A nanobody against a bacterial DUF3037 domain-containing protein

The target was a bacterial DUF3037 domain-containing protein, or possibly one domain of it, and the binder was a nanobody of 117 residues.

Target sequence: MPMPDSADQPRPQSHPYEYALIRVVPRVDREEFVNVGVILLCRTLHFLDLRLRVDEARLLALHPGVDLDQVRAHLALIPQVMAGAGPFAGLDRAERFRWVAAPHSTTVQASPIHSGLCQDPVTALEQIFNKMVG

Starting nanobody: EVQLVESGGGLVQPGGSLRLSCAASGGTSGLRHVGWFRQAPGKEREFVAAILVDVGITAYADSVKGRFTISADNSKNTAYLQMNSLKPEDTAVYYCAKLGLFSPIDWGQGTLVTVSS

Backbone model:
Amino acid sequence: MPMPDSADQPRPQSHPYEYALIRVVPRVDREEFVNVGVILLCRTLHFLDLRLRVDEARLLALHPGVDLDQVRAHLALIPQVMAGAGPFAGLDRAERFRWVAAPHSTTVQASPIHSGLCQDPVTALEQIFNKMVG
Amino acid sequence: EVQLVESGGGLVQPGGSLRLSCAASGGTSGLRHVGWFRQAPGKEREFVAAILVDVGITAYADSVKGRFTISADNSKNTAYLQMNSLKPEDTAVYYCAKLGLFSPIDWGQGTLVTVSS
């Protein structure tokens, strides 16, 4: 009796996603960083979202001279890109992701883009954030 | 699904103030990253202000910087737009939206702000 592996049971949907870590680099010449966020794109579910946490004590412990106001000013570009402000108005979801995840030579940088599979991109974002940032 | 409800619009004289609210209901995710947008008659919807609630980082359109302040109250799942020194060119329907989601289902009906003598 072939019961538990029925072809009629719905299978969980797996969706490919991409993510990048958002980093603060207090001294570019030392190549030391603190992860401060995750941005995640899931094209098939029309999902683009991010989580941020800037642990200022860790940044100061790494470099006491870090300019936290400058860090916050650089991070303020992110809501402009995400919202489609000014020159970003014509960008679609994937283009906004790539803008945030683009290589930078400033105190705010991104990791290489990584990929995975998820059933729920909200859960995937939270799990990656807790592991890599939190 | 998250539903956003704007409120607080109305008729105000130039130089006056209004405070708009954006309350989220339904769904399990709260307002993390919120934007305010506006659409004047015959114009495209344009960016006004945004906040990354996790870190309190804000951004403003040049036309409203110094006059408008965006904020959020996580305990009430509500974002606010304080609009001061209002001008006739601020007349528009104002919308709030979760950033990164551009589906029409994520937009509310908006709240009308009219700045007129």

Residues are numbered sequentially along each chain, without an antibody numbering scheme. The site combined a strand, bearing Leu50, Arg51 and Leu52, with a largely nonpolar helical surface running from Arg72 to Ala83. The nanobody's first binding loop, CDR1, met the strand, CDR2 spanned strand and helix, and CDR3 lay against the helix along with framework residues Phe37 and Phe47. All structures and effects on binding described here were computed by a prediction model, and none was measured in a laboratory.

The first mutant, Gly100Lys in CDR3, ranked far lower than the starting design. Glycine had only grazed target Leu48, Met82 and Arg93, and with lysine the nanobody could not be placed reliably. A long, positive side chain may have lacked room or been repelled by Arg93.

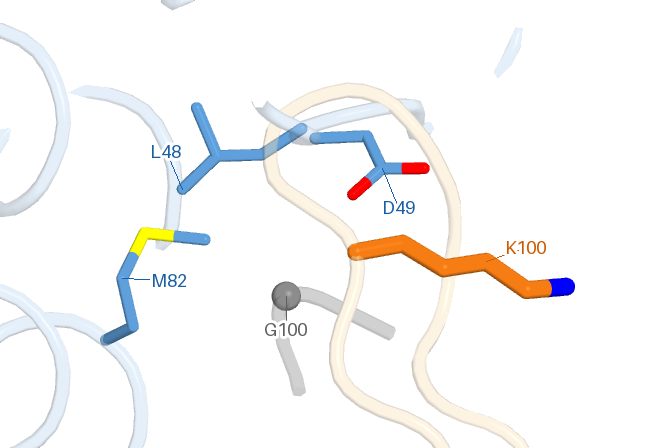
Gly100Lys laid onto the earlier pose near target Leu48, Asp49 and Met82, with the old side chain gray, the new one orange and target residues blue. Throughout, dashed lines are the polar contacts of just the one model drawn; a bond that most other predictions lack is treated as absent in the text.

Ala59Val in CDR2 was predicted to diminish binding greatly. Alanine had rested on target Pro79 and Gln80, and valine gave no dependable complex, suggesting too little space for a branched side chain against the helix.

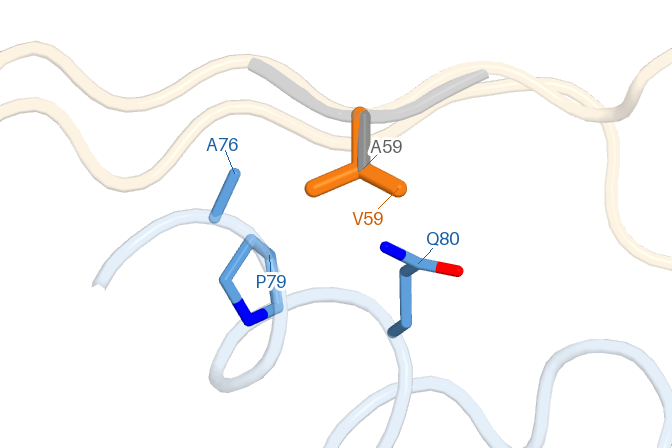
Ala59Val laid onto the earlier pose, with target Ala76, Pro79 and Gln80.

The combination of Ala50Ile, Asp54Asn and Phe102Trp ranked far lower, leaving the binding mode uncertain. Binder Asp54 had formed a salt bridge with target Arg51 and a hydrogen bond to the backbone of target Leu52, while Ala50 had skimmed target Pro79 and Phe102 had leaned on target Arg96. Either the lost charge or the added bulk could have been responsible.

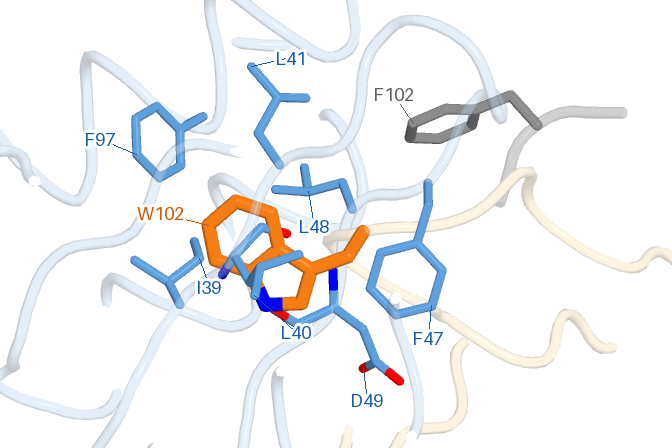
Phe102Trp laid onto the earlier pose, with target residues including Phe47, Leu48 and Phe97.

Leu52Phe in CDR2 was expected to reduce affinity sharply. The binder's leucine had nestled against target Leu52, Ile78 and Pro79. No convincing complex emerged with phenylalanine, whose rigid ring probably fitted this hydrophobic patch poorly.

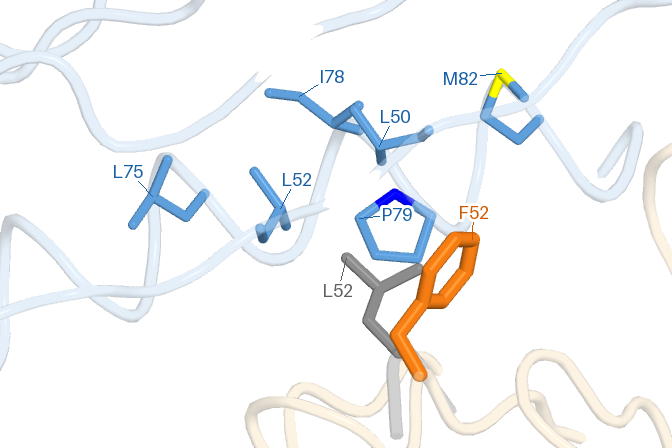
Binder Leu52Phe among target Leu50, Leu52, Ile78 and Pro79.

With Leu99Ile in CDR3, predicted binding was essentially unchanged. Both isomers covered target Pro79, Met82 and Ala83. Elsewhere, binder Ile57 gained contact with Pro79, while binder Leu52 and Asp54 lost theirs with target Leu52. The replacement was not kept.

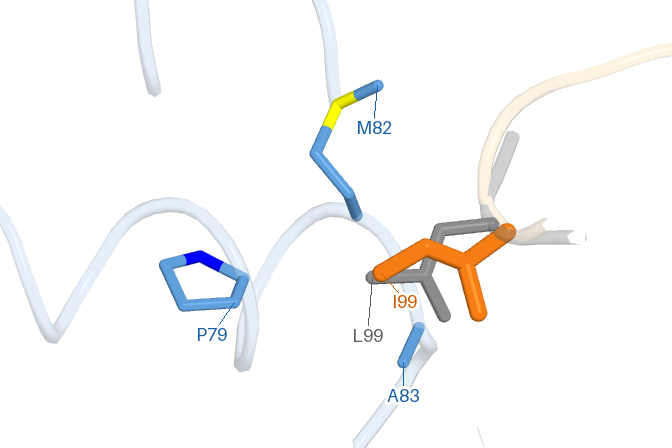
Leu99Ile against target Pro79, Met82 and Ala83.

The CDR2 mutant Val55Trp ranked far below the starting design. Valine had touched target Leu52 and Arg53, with its backbone hydrogen-bonded to target Arg72. The mutant had no well-defined placement, perhaps because the indole was too large to lie beside the strand.

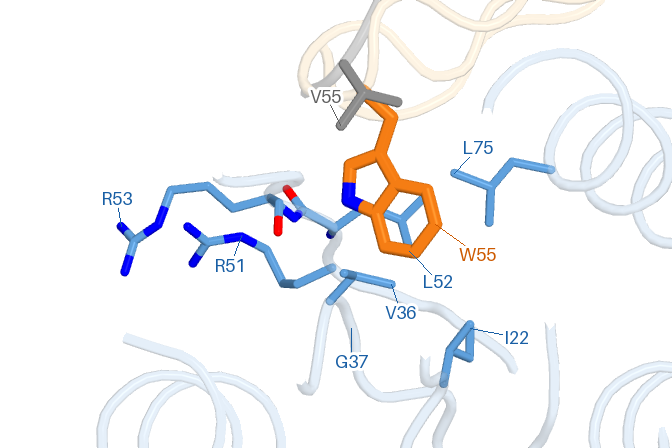
Val55Trp laid onto the earlier pose, with target residues including Arg51, Leu52 and Arg53.

Together, Asp54Met and Gly56Glu were predicted to diminish binding severely, and no reliable complex was obtained. Methionine removed the charge that had paired with target Arg51, and glutamate replaced a flexible glycine whose backbone had bonded to target Arg72. Either could have unsettled CDR2.

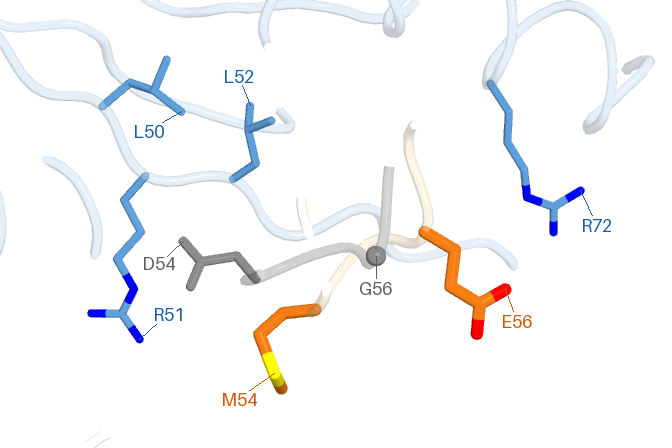
Asp54Met and Gly56Glu with target Leu50, Arg51, Leu52 and Arg72.

Arg32Lys in CDR1 ranked far lower. Arginine had lain against target Arg51, despite their like charges, and formed a salt bridge with target Glu126. Lysine may have kept the repulsion while losing the reach and flat shape that offset it, although its pose was too uncertain to tell.

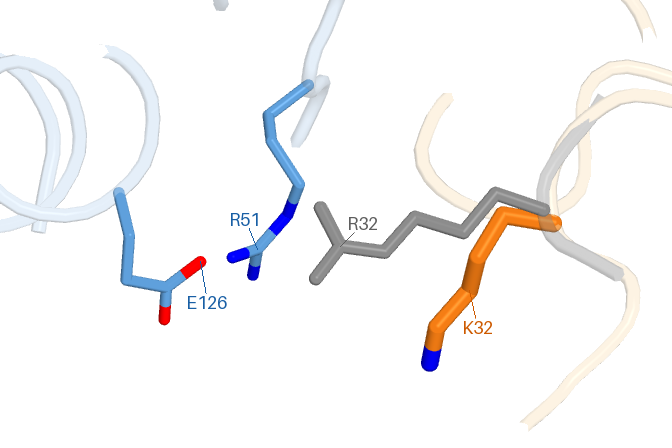
Arg32Lys laid onto the earlier pose, with target Arg51 and Glu126.

Leu52Tyr was expected to reduce affinity greatly. As with phenylalanine, the fit against target Leu52, Ile78 and Pro79 gave way to an uncertain placement, strengthening the inference that this patch suited an aliphatic side chain better than a ring.

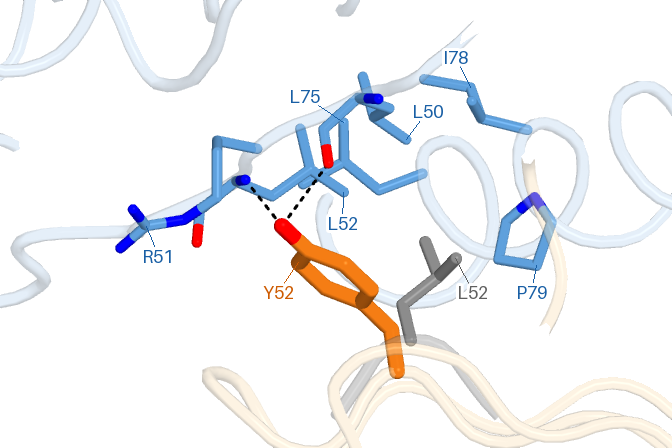
Binder Leu52Tyr among target Leu52, Leu75, Ile78 and Pro79.

A mutant carrying Val55Thr and Gly100Leu ranked much lower and could not be docked with confidence. Threonine put a hydroxyl where valine had met target Leu52 and Arg53, and leucine added bulk near target Leu48 and Met82. Crowding at position 100 would fit the lysine result too, but the two replacements were not separated.

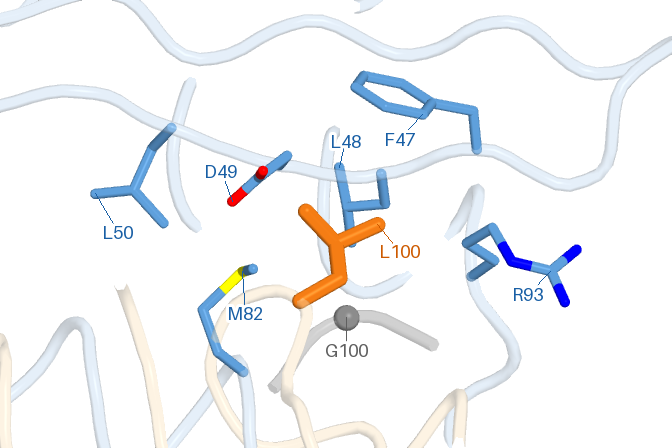
Gly100Leu laid onto the earlier pose, with target residues including Leu48, Met82 and Arg93.

Asp54Glu was predicted to boost binding. Glutamate preserved the salt bridge to target Arg51 and the hydrogen bond to the backbone of target Leu52, and it also lay against Arg51. Its extra methylene apparently improved the fit without sacrificing charge. This mutant became the best design so far.

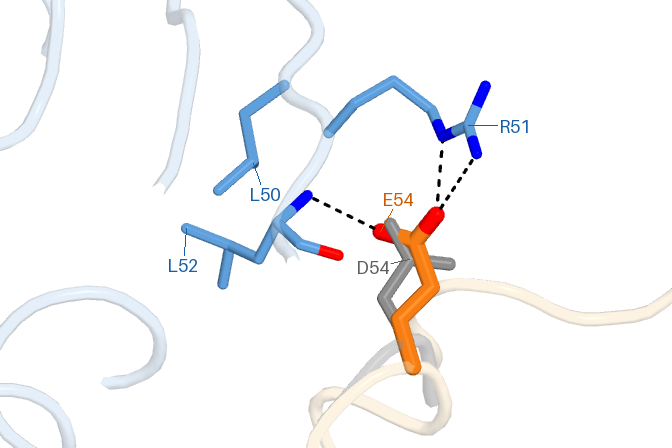
Asp54Glu beside target Leu50, Arg51 and Leu52.

Added to that design, Ala50Gly and Ile57His ranked far lower and were dropped. Isoleucine had covered target Arg72, Leu75 and Ala76, and alanine had sat at the edge of target Pro79. No trustworthy pose remained, possibly because both replacements reduced the nonpolar surface facing the helix.

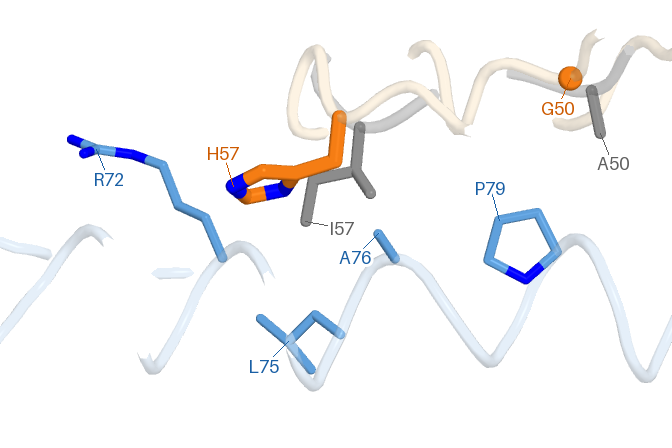
Ile57His and Ala50Gly with target Arg72, Leu75, Ala76 and Pro79.

Val55Gln was expected to reduce affinity. Glutamine hydrogen-bonded to the backbone of target Leu52 and Val54, but the backbone bond to target Arg72 disappeared. Binder Glu54 also lost its packing against target Arg51 and its own bond to target Leu52. The new bonds seemed to cost more than they supplied, and valine stayed.

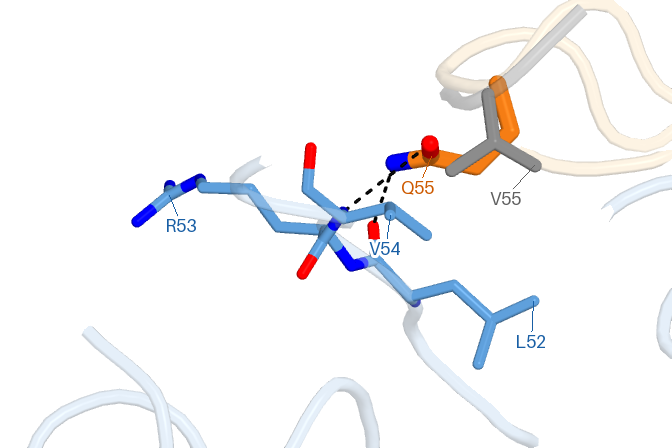
Val55Gln beside target Leu52, Arg53 and Val54.

The pair His33Val and Phe102Tyr ranked higher than the best design so far. Valine stayed against target Leu50 but gave up histidine's hydrogen bond to its backbone, while the ring at 102 moved from target Arg93 and Arg96 to target Phe47. Binder Ala50 gained contact with target Pro79 as Leu99 lost it, and Val55 lost its bond to target Arg72. Better nonpolar packing may have outweighed the lost bonds, though neither replacement could be credited alone. Both were carried forward.

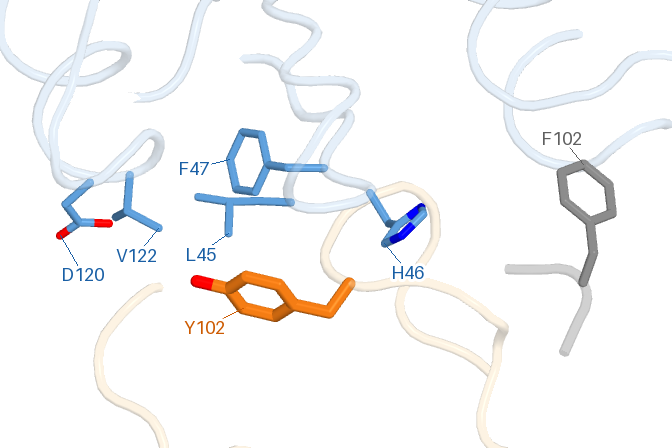
Phe102Tyr, with the old binder laid onto the new pose, near target Leu45, His46, Phe47 and Val122.

Ser103Asn in CDR3 was expected to enhance affinity and was retained. Both residues only brushed target Arg93, so their own contacts did not explain the gain. The loop may have shifted, since the backbone of binder Gly100 acquired a hydrogen bond to Arg93 and Tyr102 left target Phe47.

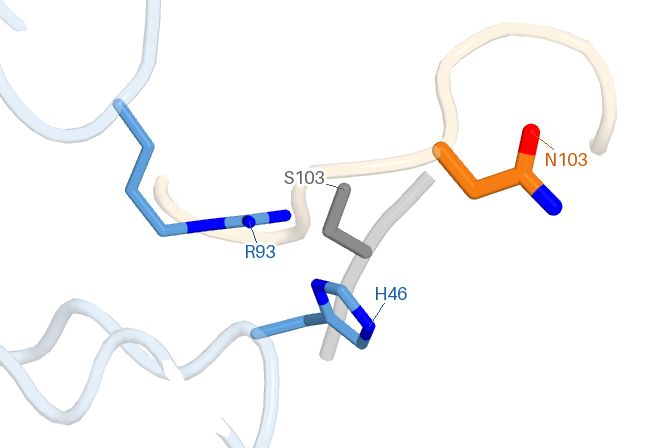
Ser103Asn near target His46 and Arg93.

A mutant combining Leu101Asn, Tyr102Leu and Asn103Asp ranked higher again and became the best design so far. Aspartate turned a marginal contact with target Arg93 into a salt bridge. Leucine at 102 rested on target Ala83, whereas tyrosine had lain on Arg93, and position 101 remained peripheral. The new charge pair was a plausible contributor, but it was not tested alone.

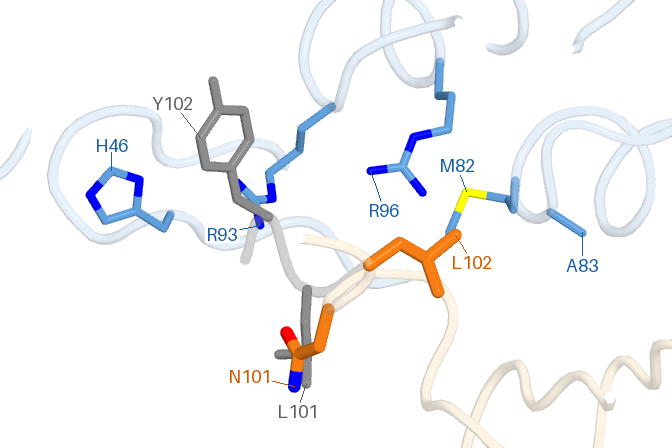
Tyr102Leu and Leu101Asn, with the old binder laid onto the new pose, near target His46, Ala83 and Arg93.

Arg32His with Leu102Tyr was predicted to boost binding, and both were kept. Histidine, which is mostly neutral, stayed against target Asp49 and Arg51 without arginine's like charge, and it hydrogen-bonded to Asp49 and the backbone of target Leu50. Residue 102 moved from target Ala83 to a hydrophobic patch of target Leu45, Phe47, Pro121 and Val122. Binder Asn101 and Asp103 now paired backbone to backbone with target Leu48 and His46, respectively, much as adjacent strands do. Binder Val55 also gained contact with target Arg53, while Gly100 lost its bond to target Arg93. Relief of repulsion and the reseating of CDR3 could each have helped.

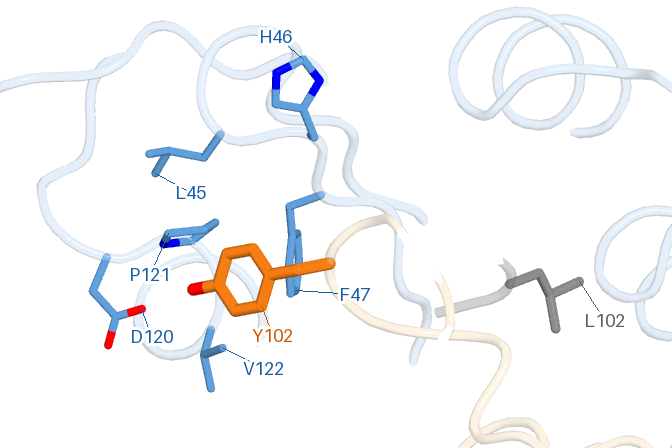
Leu102Tyr, with the old binder laid onto the new pose, among target Leu45, Phe47, Pro121 and Val122.

Gly56Trp with Tyr102Phe ranked lower and was not kept. Tryptophan, like glycine, scarcely reached target Arg72. Phenylalanine left the hydrophobic patch for target Arg96, and binder Asp103 lost its backbone bond to target His46 and its packing against target Arg93. Phenylalanine had lain on Arg96 in earlier designs too, suggesting that the tyrosine hydroxyl helped seat the loop, although a cost from replacing glycine could not be excluded.

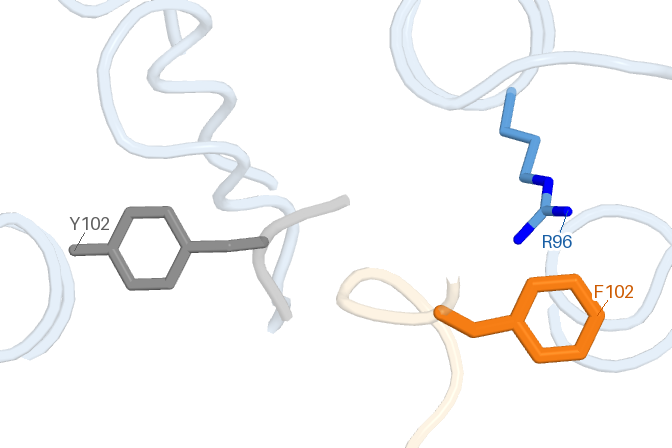
Tyr102Phe, with the old binder laid onto the new pose, beside target Arg96.

The best design overall carried Arg32His, His33Val, Asp54Glu, Leu101Asn, Phe102Tyr and Ser103Asp. It ranked far higher than the starting nanobody, and its interface was predicted with confidence.

Final nanobody: EVQLVESGGGLVQPGGSLRLSCAASGGTSGLHVVGWFRQAPGKEREFVAAILVEVGITAYADSVKGRFTISADNSKNTAYLQMNSLKPEDTAVYYCAKLGNYDPIDWGQGTLVTVSS

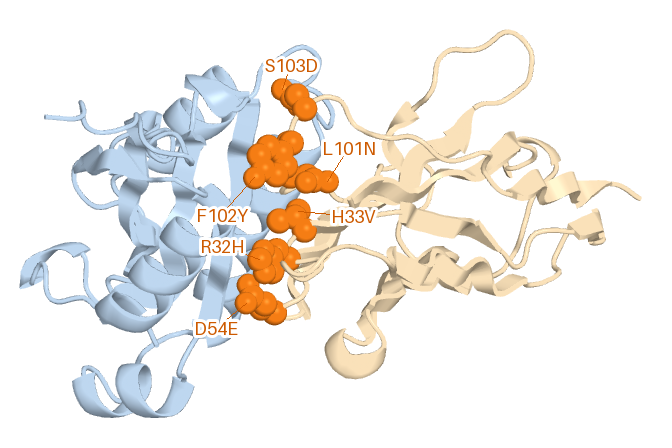
The whole final complex, with the target pale blue, the binder pale orange and side chains that differ from the start as orange spheres.

The predictions favored a binder that matched the target's charges around a closely fitted nonpolar center. Acidic residues at binder positions 54 and 103 paired with target Arg51 and Arg93, with glutamate preferred to aspartate at 54, and binder His32 and Lys98 engaged target Asp49. Small or aliphatic side chains at 33, 50, 52, 55, 57, 59 and 99 covered the strand and helix, supported by the framework phenylalanines at 37 and 47. In CDR3, the favored arrangement set Tyr102 on the patch around target Phe47, with the flanking backbone bonded to the target strand.

The predictions disfavored aromatic rings at binder position 52, tryptophan or glutamine at 55, valine at 59, and lysine at 32 or 100. Mutants that removed the acid at 54 or replaced Ala50, Gly56 or Ile57 also ranked lower, although those changes were seen only in combination with others.